The target is a tyrosine specific protein phosphatases domain-containing protein from the Terrabacteria group.

Target sequence: MKISWIEPDLLAASGIPLDAKDMHSLYQQGIRVLLSLTEQPLFTQREITPALLTDLDMAYFHVPVPDQHPPTSDQAHAISQIVAQATAKKRPLLIHCHAGVGRTGTILHLYYLERGYTFEEAKAQIRRTRVQCILLSEEQLAFVRGFEK

Starting nanobody, numbered sequentially along the chain: QVQLQESGGGLVAAGGSLRLSCAASGNFFKYYTMGWYRQAPGKERELVASITSGGSTDYADSVKGRFTISRDNAKNTVYLAMASLKPEDTAVYYCAAGGLTAAARGLITEGTALYWGQGTQVTVSS

All structures and outcomes here are computed predictions, not laboratory measurements.

## Variant 1: G111R

Is G111R, in CDR3, a predicted upgrade over the starting design, our first template?

Result: No, it's a downgrade, and the template stays. Neither design settles reliably on the target, so contacts cannot explain the difference.

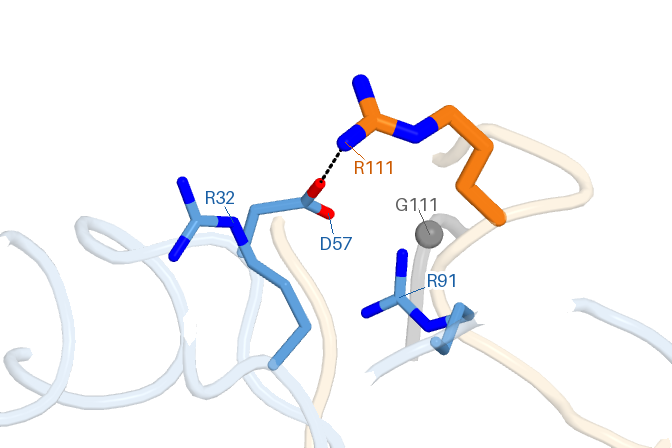
G111R near target Arg32, Asp57 and Arg91, with the old binder laid onto the new pose (old side chain gray, new orange, target residues blue). These views use one predicted model apiece and draw its polar contacts as dashes; a bond that most other predictions lack is treated as absent in the text.

## Variant 2: L107I

Is the CDR3 change L107I predicted to be affinity-enhancing, affinity-reducing or neutral?

Result: Affinity-reducing, so it is dropped. Moving the side chain's branch toward the backbone still leaves the binding position uncertain, with no dependable contacts to interpret.

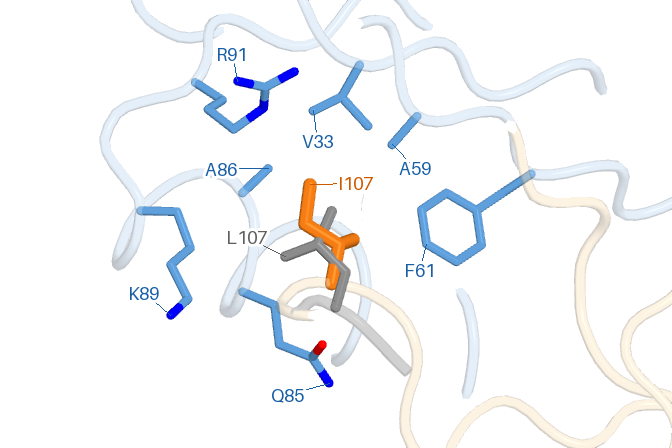
L107I with target Val33, Ala59, Phe61, Gln85, Ala86, Lys89 and Arg91.

## Variant 3: G99A, T101V, L107W

Would these CDR3 changes together mature the predicted affinity?

Result: Yes, greatly, and this becomes the template. A defined binding mode now appears. Binder Ala99 and Val101 form backbone-to-backbone hydrogen bonds with target His62 and Tyr60, respectively, as if pairing with the edge of that strand. Val101 also rests against target Phe43, Tyr60 and His62.

Binder Trp107 lies across target strand residues Val33, Ala59 and Phe61 and helix residues Gln85, Ala86 and Lys89. Its broad ring plausibly suits this largely nonpolar patch, but no single change can be credited.

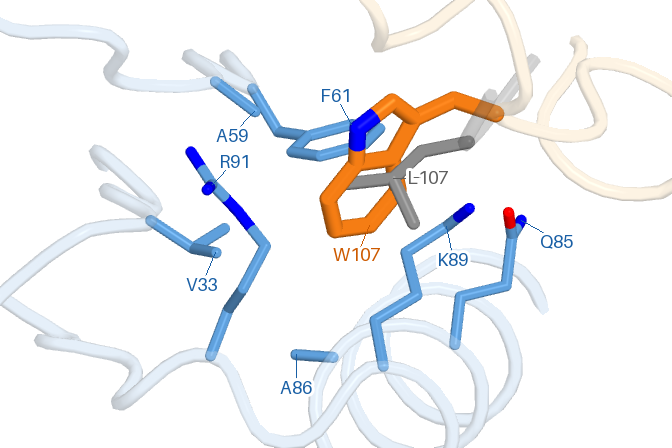
L107W with target Val33, Ala59, Phe61, Gln85, Ala86, Lys89 and Arg91.

## Variant 4: Y31R, Y32Q

Does this CDR1 pair represent an improvement in predicted binding?

Result: No, a large regression, and the template stays. Binder Tyr31 had leaned on target Phe43 and Pro50, while Tyr32 hydrogen-bonded to target His62. With both rings replaced by flexible polar side chains, the binding mode becomes uncertain. Either change could be responsible.

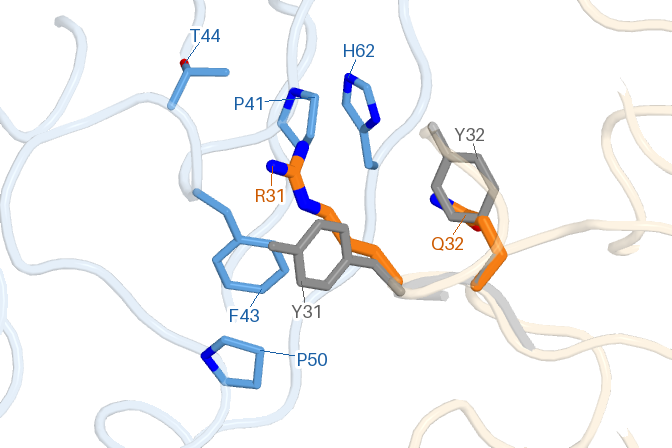
Y31R and Y32Q laid onto the earlier design's pose, with target Pro41, Phe43, Thr44, Pro50 and His62.

## Variant 5: L100G

What happens to predicted affinity when L100G is introduced into CDR3?

Result: Affinity falls, so Leu100 stays. The leucine sits against target Phe61, and with glycine no reliable pose remains. Glycine probably both removes a hydrophobic contact and loosens the backbone that pairs with the target strand.

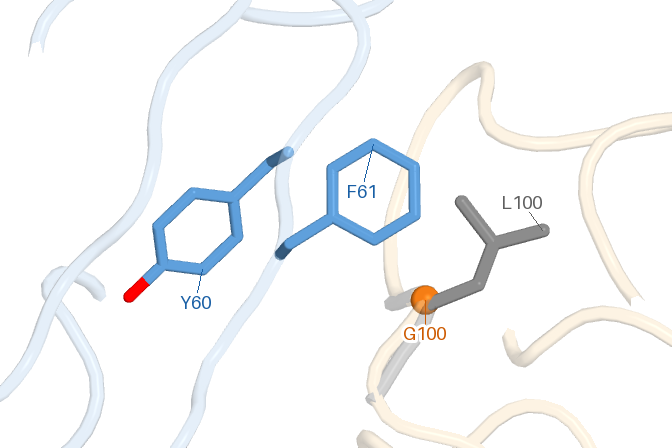
L100G with target Tyr60 and Phe61.

## Variant 6: A113V

Is A113V, in CDR3, an upgrade over the template for predicted binding?

Result: Yes, it's an upgrade, and it joins the template. Neither alanine nor valine touches the target consistently, so contacts do not explain the gain. Valine may help shape the loop.

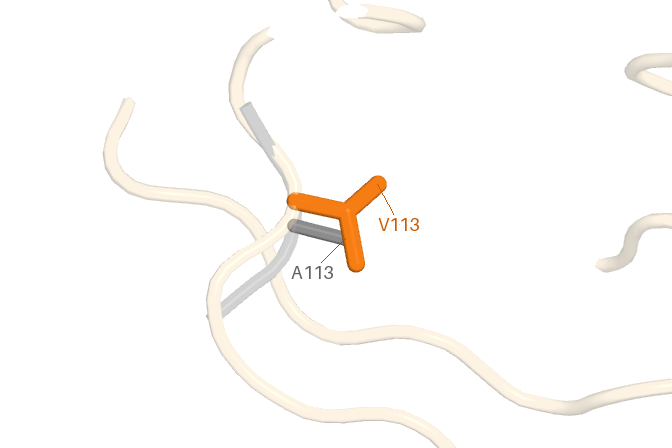
A113V, with no target residue close enough to draw.

## Variant 7: T112R

Classify the predicted effect of T112R, in CDR3: affinity-enhancing, affinity-reducing or neutral?

Result: Strongly affinity-reducing, so the template stays. Binder Thr112 grazes target helix residues Ala78, Gln81, Ile82 and Gln85. Arginine settles against Gln81 alone, and binder Ile108 loses its backbone hydrogen bond to target Gln85. In this template, the long side chain may disturb how the loop meets the helix.

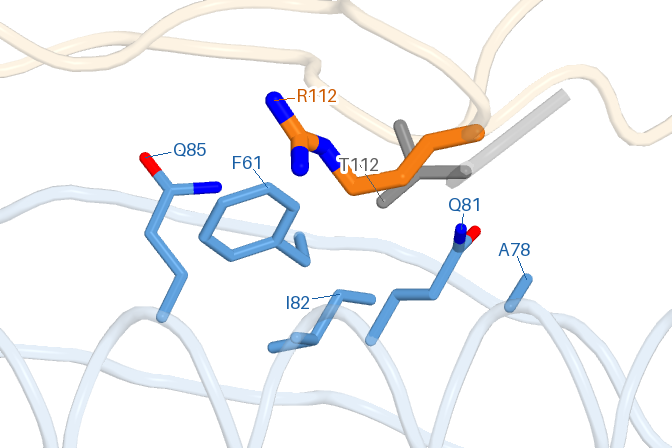
T112R with target Phe61, Ala78, Gln81, Ile82 and Gln85.

## Variant 8: Y31I

Would Y31I, in CDR1, be predicted to mature affinity?

Result: Yes, it matures affinity and is carried forward. Tyrosine here contacts target Phe43, while isoleucine keeps that contact and adds target Pro41. A compact hydrophobic side chain seems to fit these nonpolar rings well.

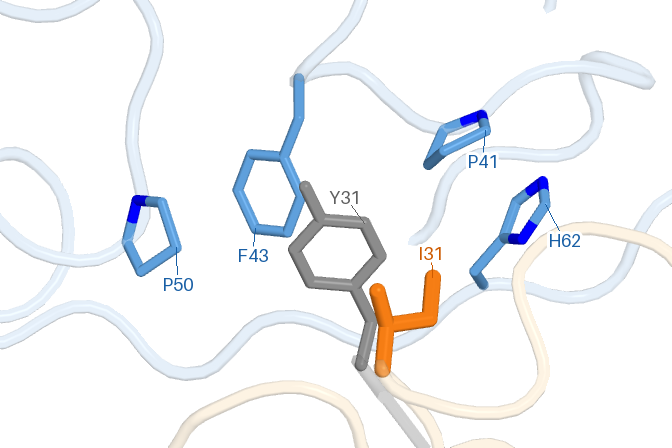
Y31I with target Pro41, Phe43, Pro50 and His62.

## Variant 9: G98D

Does G98D, in CDR3, improve predicted binding?

Result: Yes, an improvement, and the template takes it. Neither residue makes a lasting target contact, but the loop's contacts shift. Binder Ala104 now meets target Asp57 and Ala59, and the Arg105 backbone hydrogen-bonds to Asp57.

Meanwhile, binder Ala103 leaves target Ala59, and Gly106 and Ile108 lose backbone bonds to target Lys89 and Gln85. The benefit is probably indirect, through loop shape.

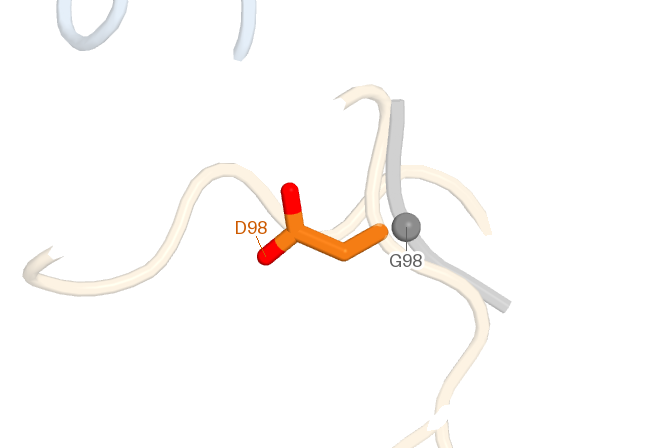
G98D, with no target residue near enough to show.

## Variant 10: A99F

What happens to predicted affinity when CDR3 receives A99F?

Result: Affinity falls sharply, so Ala99 stays. Phenylalanine keeps the backbone bond to target His62 and adds contacts with target Val63 and Ala78, while binder Phe28 gains target Thr44.

However, binder Tyr32 no longer packs against His62, Arg105 stops packing against target Asp57, and Gly111 loses its backbone bond to target Gln85. The bulky ring may wedge neighboring contacts apart.

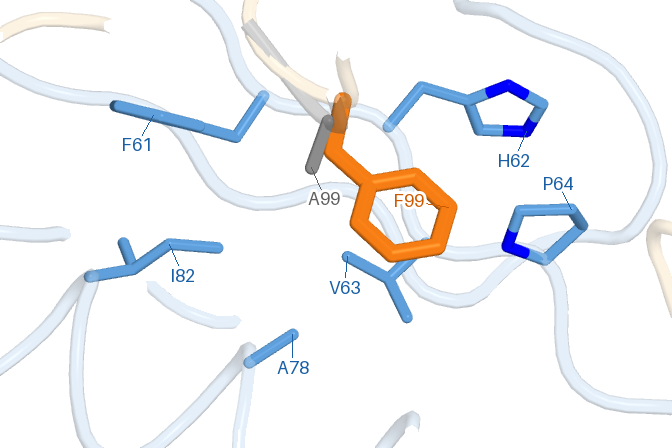
A99F with target Phe61, His62, Val63, Pro64, Ala78 and Ile82.

## Variant 11: T109L

Is T109L, in CDR3, a predicted upgrade over the template?

Result: No, it's a sideways move, and the template stays. Binder Thr109 hydrogen-bonds to target Gln85, whereas leucine has no hydroxyl and makes no persistent contact. That bond appears dispensable.

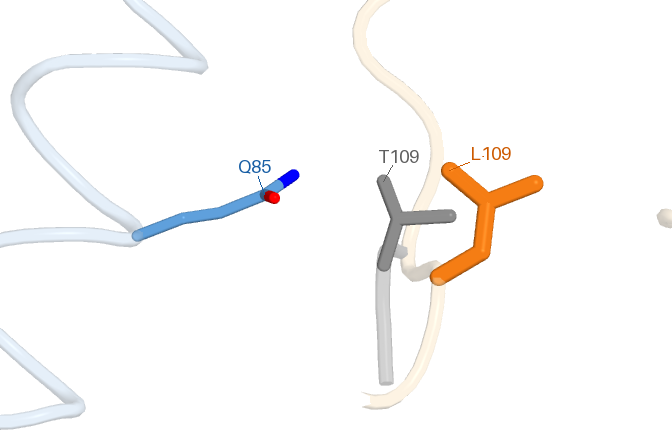
T109L with target Gln85.

## Variant 12: A104W

Is the CDR3 change A104W predicted to enhance affinity, reduce it or be neutral?

Result: Affinity-reducing, so it is dropped. Alanine nestles against target Asp57 and Ala59, and tryptophan trades Ala59 for target Arg91. Binder Arg105 loses its packing and backbone bond with Asp57, and Trp107 loses touch with Arg91. The large ring likely displaces its neighbors.

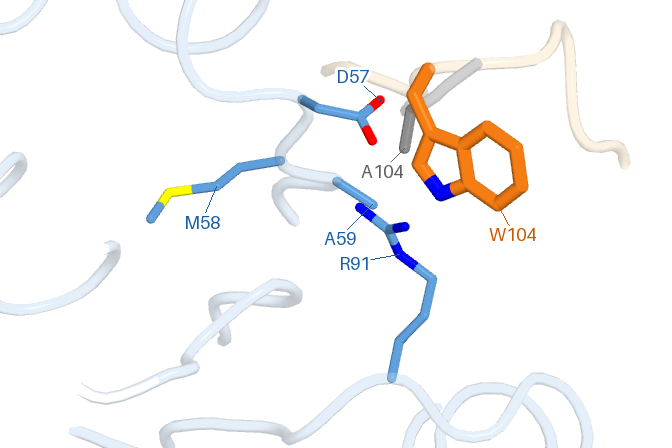
A104W with target Asp57, Met58, Ala59 and Arg91.

## Variant 13: A99V, R105N, I108D

Would this CDR3 combination count as affinity-maturing in the prediction?

Result: No, it erodes affinity severely, and the template stays. Binder Val99 keeps the backbone bond to target His62 and adds contact with target Val63. Asn105 gives up arginine's salt bridge and other contacts with target Asp57, only brushing target Lys89. At binder position 108, the backbone bond moves from Lys89 to target Gln85.

Elsewhere, binder Ala104 and Trp107 lose contacts, while Gly106 and Leu114 gain some. Crowding at 99, the lost positive charge or the new negative one could each contribute.

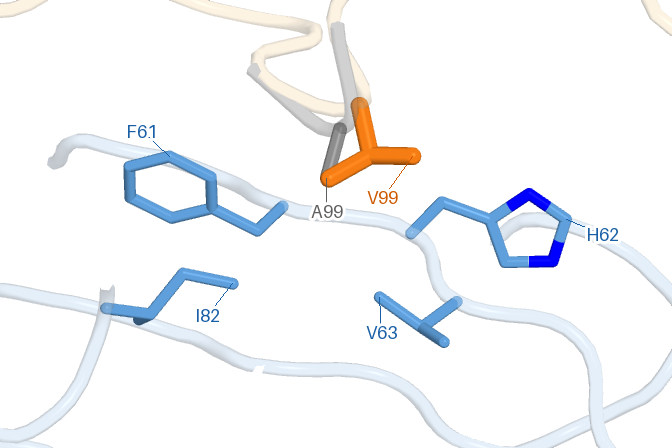
A99V with target Phe61, His62, Val63 and Ile82.

## Variant 14: Y32W

Does Y32W, in CDR1, represent an improvement in predicted binding?

Result: No, a large regression, so Tyr32 stays. Tyrosine both packs against and hydrogen-bonds to target His62, while tryptophan holds no stable contact. CDR3 also shifts, with binder Ala104 and Arg105 losing contacts around target Asp57. The site seems to need tyrosine's particular size and hydroxyl.

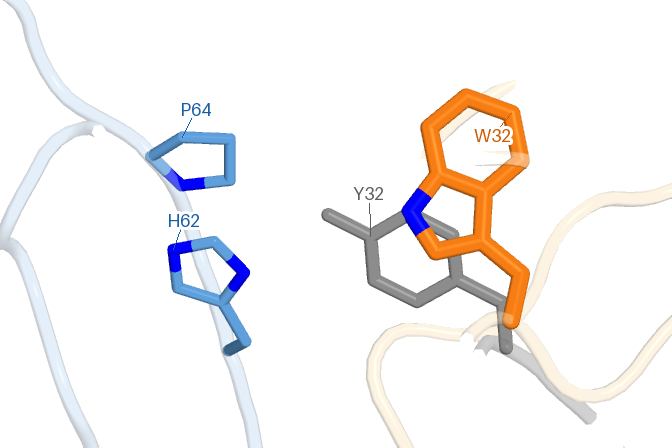
Y32W with target His62 and Pro64.

## Variant 15: L114Y

What happens to predicted affinity when L114Y is introduced into CDR3?

Result: Affinity falls, and Leu114 stays. Tyrosine retains leucine's contacts with target Val63 and Gln75 and adds Pro64, while binder Ala99 gains target Phe61. Yet binder Gly111 loses its backbone bond to target Gln85, suggesting that the extra bulk nudges the loop off the helix.

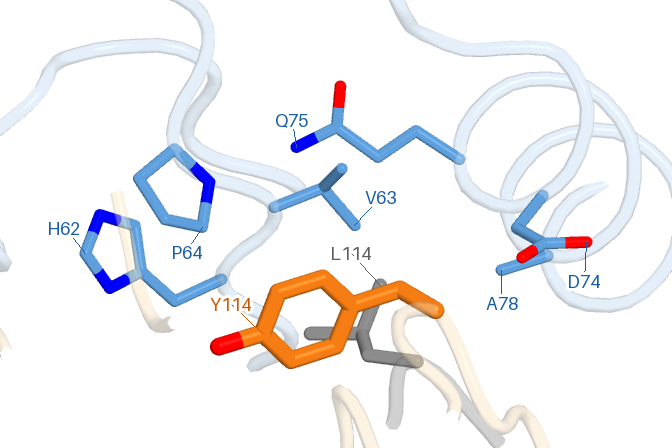
L114Y with target His62, Val63, Pro64, Asp74, Gln75 and Ala78.

## Variant 16: T109L, T112R

Are these CDR3 changes together a predicted upgrade over the template?

Result: Yes, an upgrade, and both are kept. Position 109 again gives up its bond to target Gln85. Binder Arg112 retains threonine's packing against target Phe61, Gln81 and Ile82, and adds both packing and a hydrogen bond with Gln85. Binder Gly106 regains its backbone bond to target Lys89, while Ala104 and Arg105 lose contacts around target Asp57.

Alone, T109L was neutral, and T112R was strongly unfavorable in an earlier template. Leu109 may free Gln85 for arginine, or the intervening Y31I and G98D may have changed the fit.

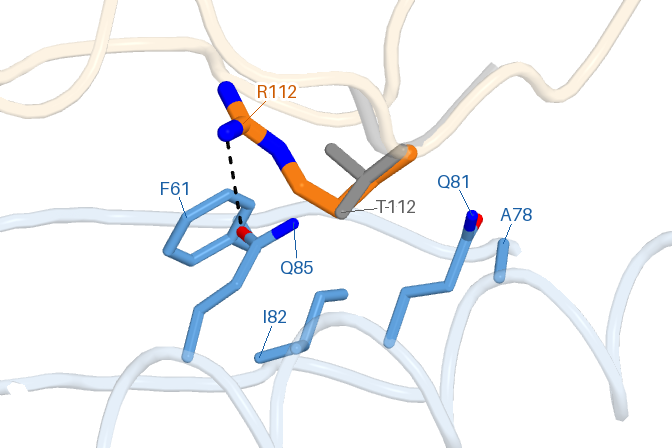
T112R with target Phe61, Ala78, Gln81, Ile82 and Gln85.

## The best design

Variant 16 is the best overall, with a confidently modelled interface and far better predicted binding than the start. It carries Y31I, G98D, G99A, T101V, L107W, T109L, T112R and A113V.

Final sequence: QVQLQESGGGLVAAGGSLRLSCAASGNFFKIYTMGWYRQAPGKERELVASITSGGSTDYADSVKGRFTISRDNAKNTVYLAMASLKPEDTAVYYCAADALVAAARGWILEGRVLYWGQGTQVTVSS

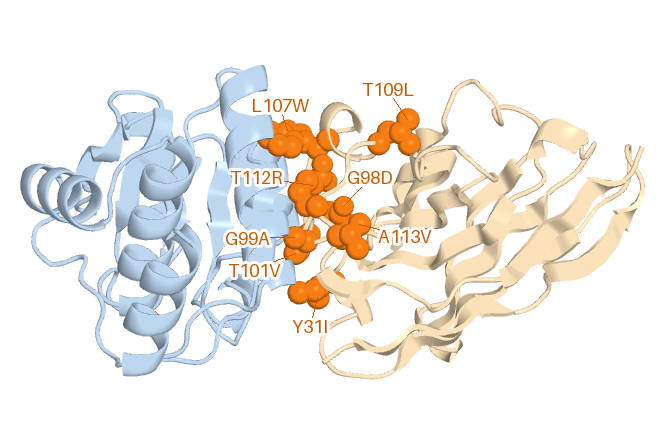
The final complex, with the target pale blue, the binder pale orange and side chains that differ from the start as orange spheres.

## What this target wants

The predictions favor a CDR3 backbone that pairs with target Tyr60 and His62 through binder positions 99, 101 and 102. Alongside it, they favor a small Ala99, hydrophobic Leu100 and Val101, and a broad Trp107 between the target's strands and helix.

Along that helix, the best model has binder Arg112 and the Gly111 backbone bonding to target Gln85, and binder Glu110 forming a salt bridge with target Lys89. Arg112 is favored only in the later setting, with Leu109. Binder Asp98 and Val113 appear to help indirectly.

In CDR1, the predictions favor a compact hydrophobic Ile31 by target Pro41, and Tyr32 against target His62. They disfavor glycine at binder position 100 and larger aromatic side chains at 32, 99, 104 and 114, even where the bulk adds contacts.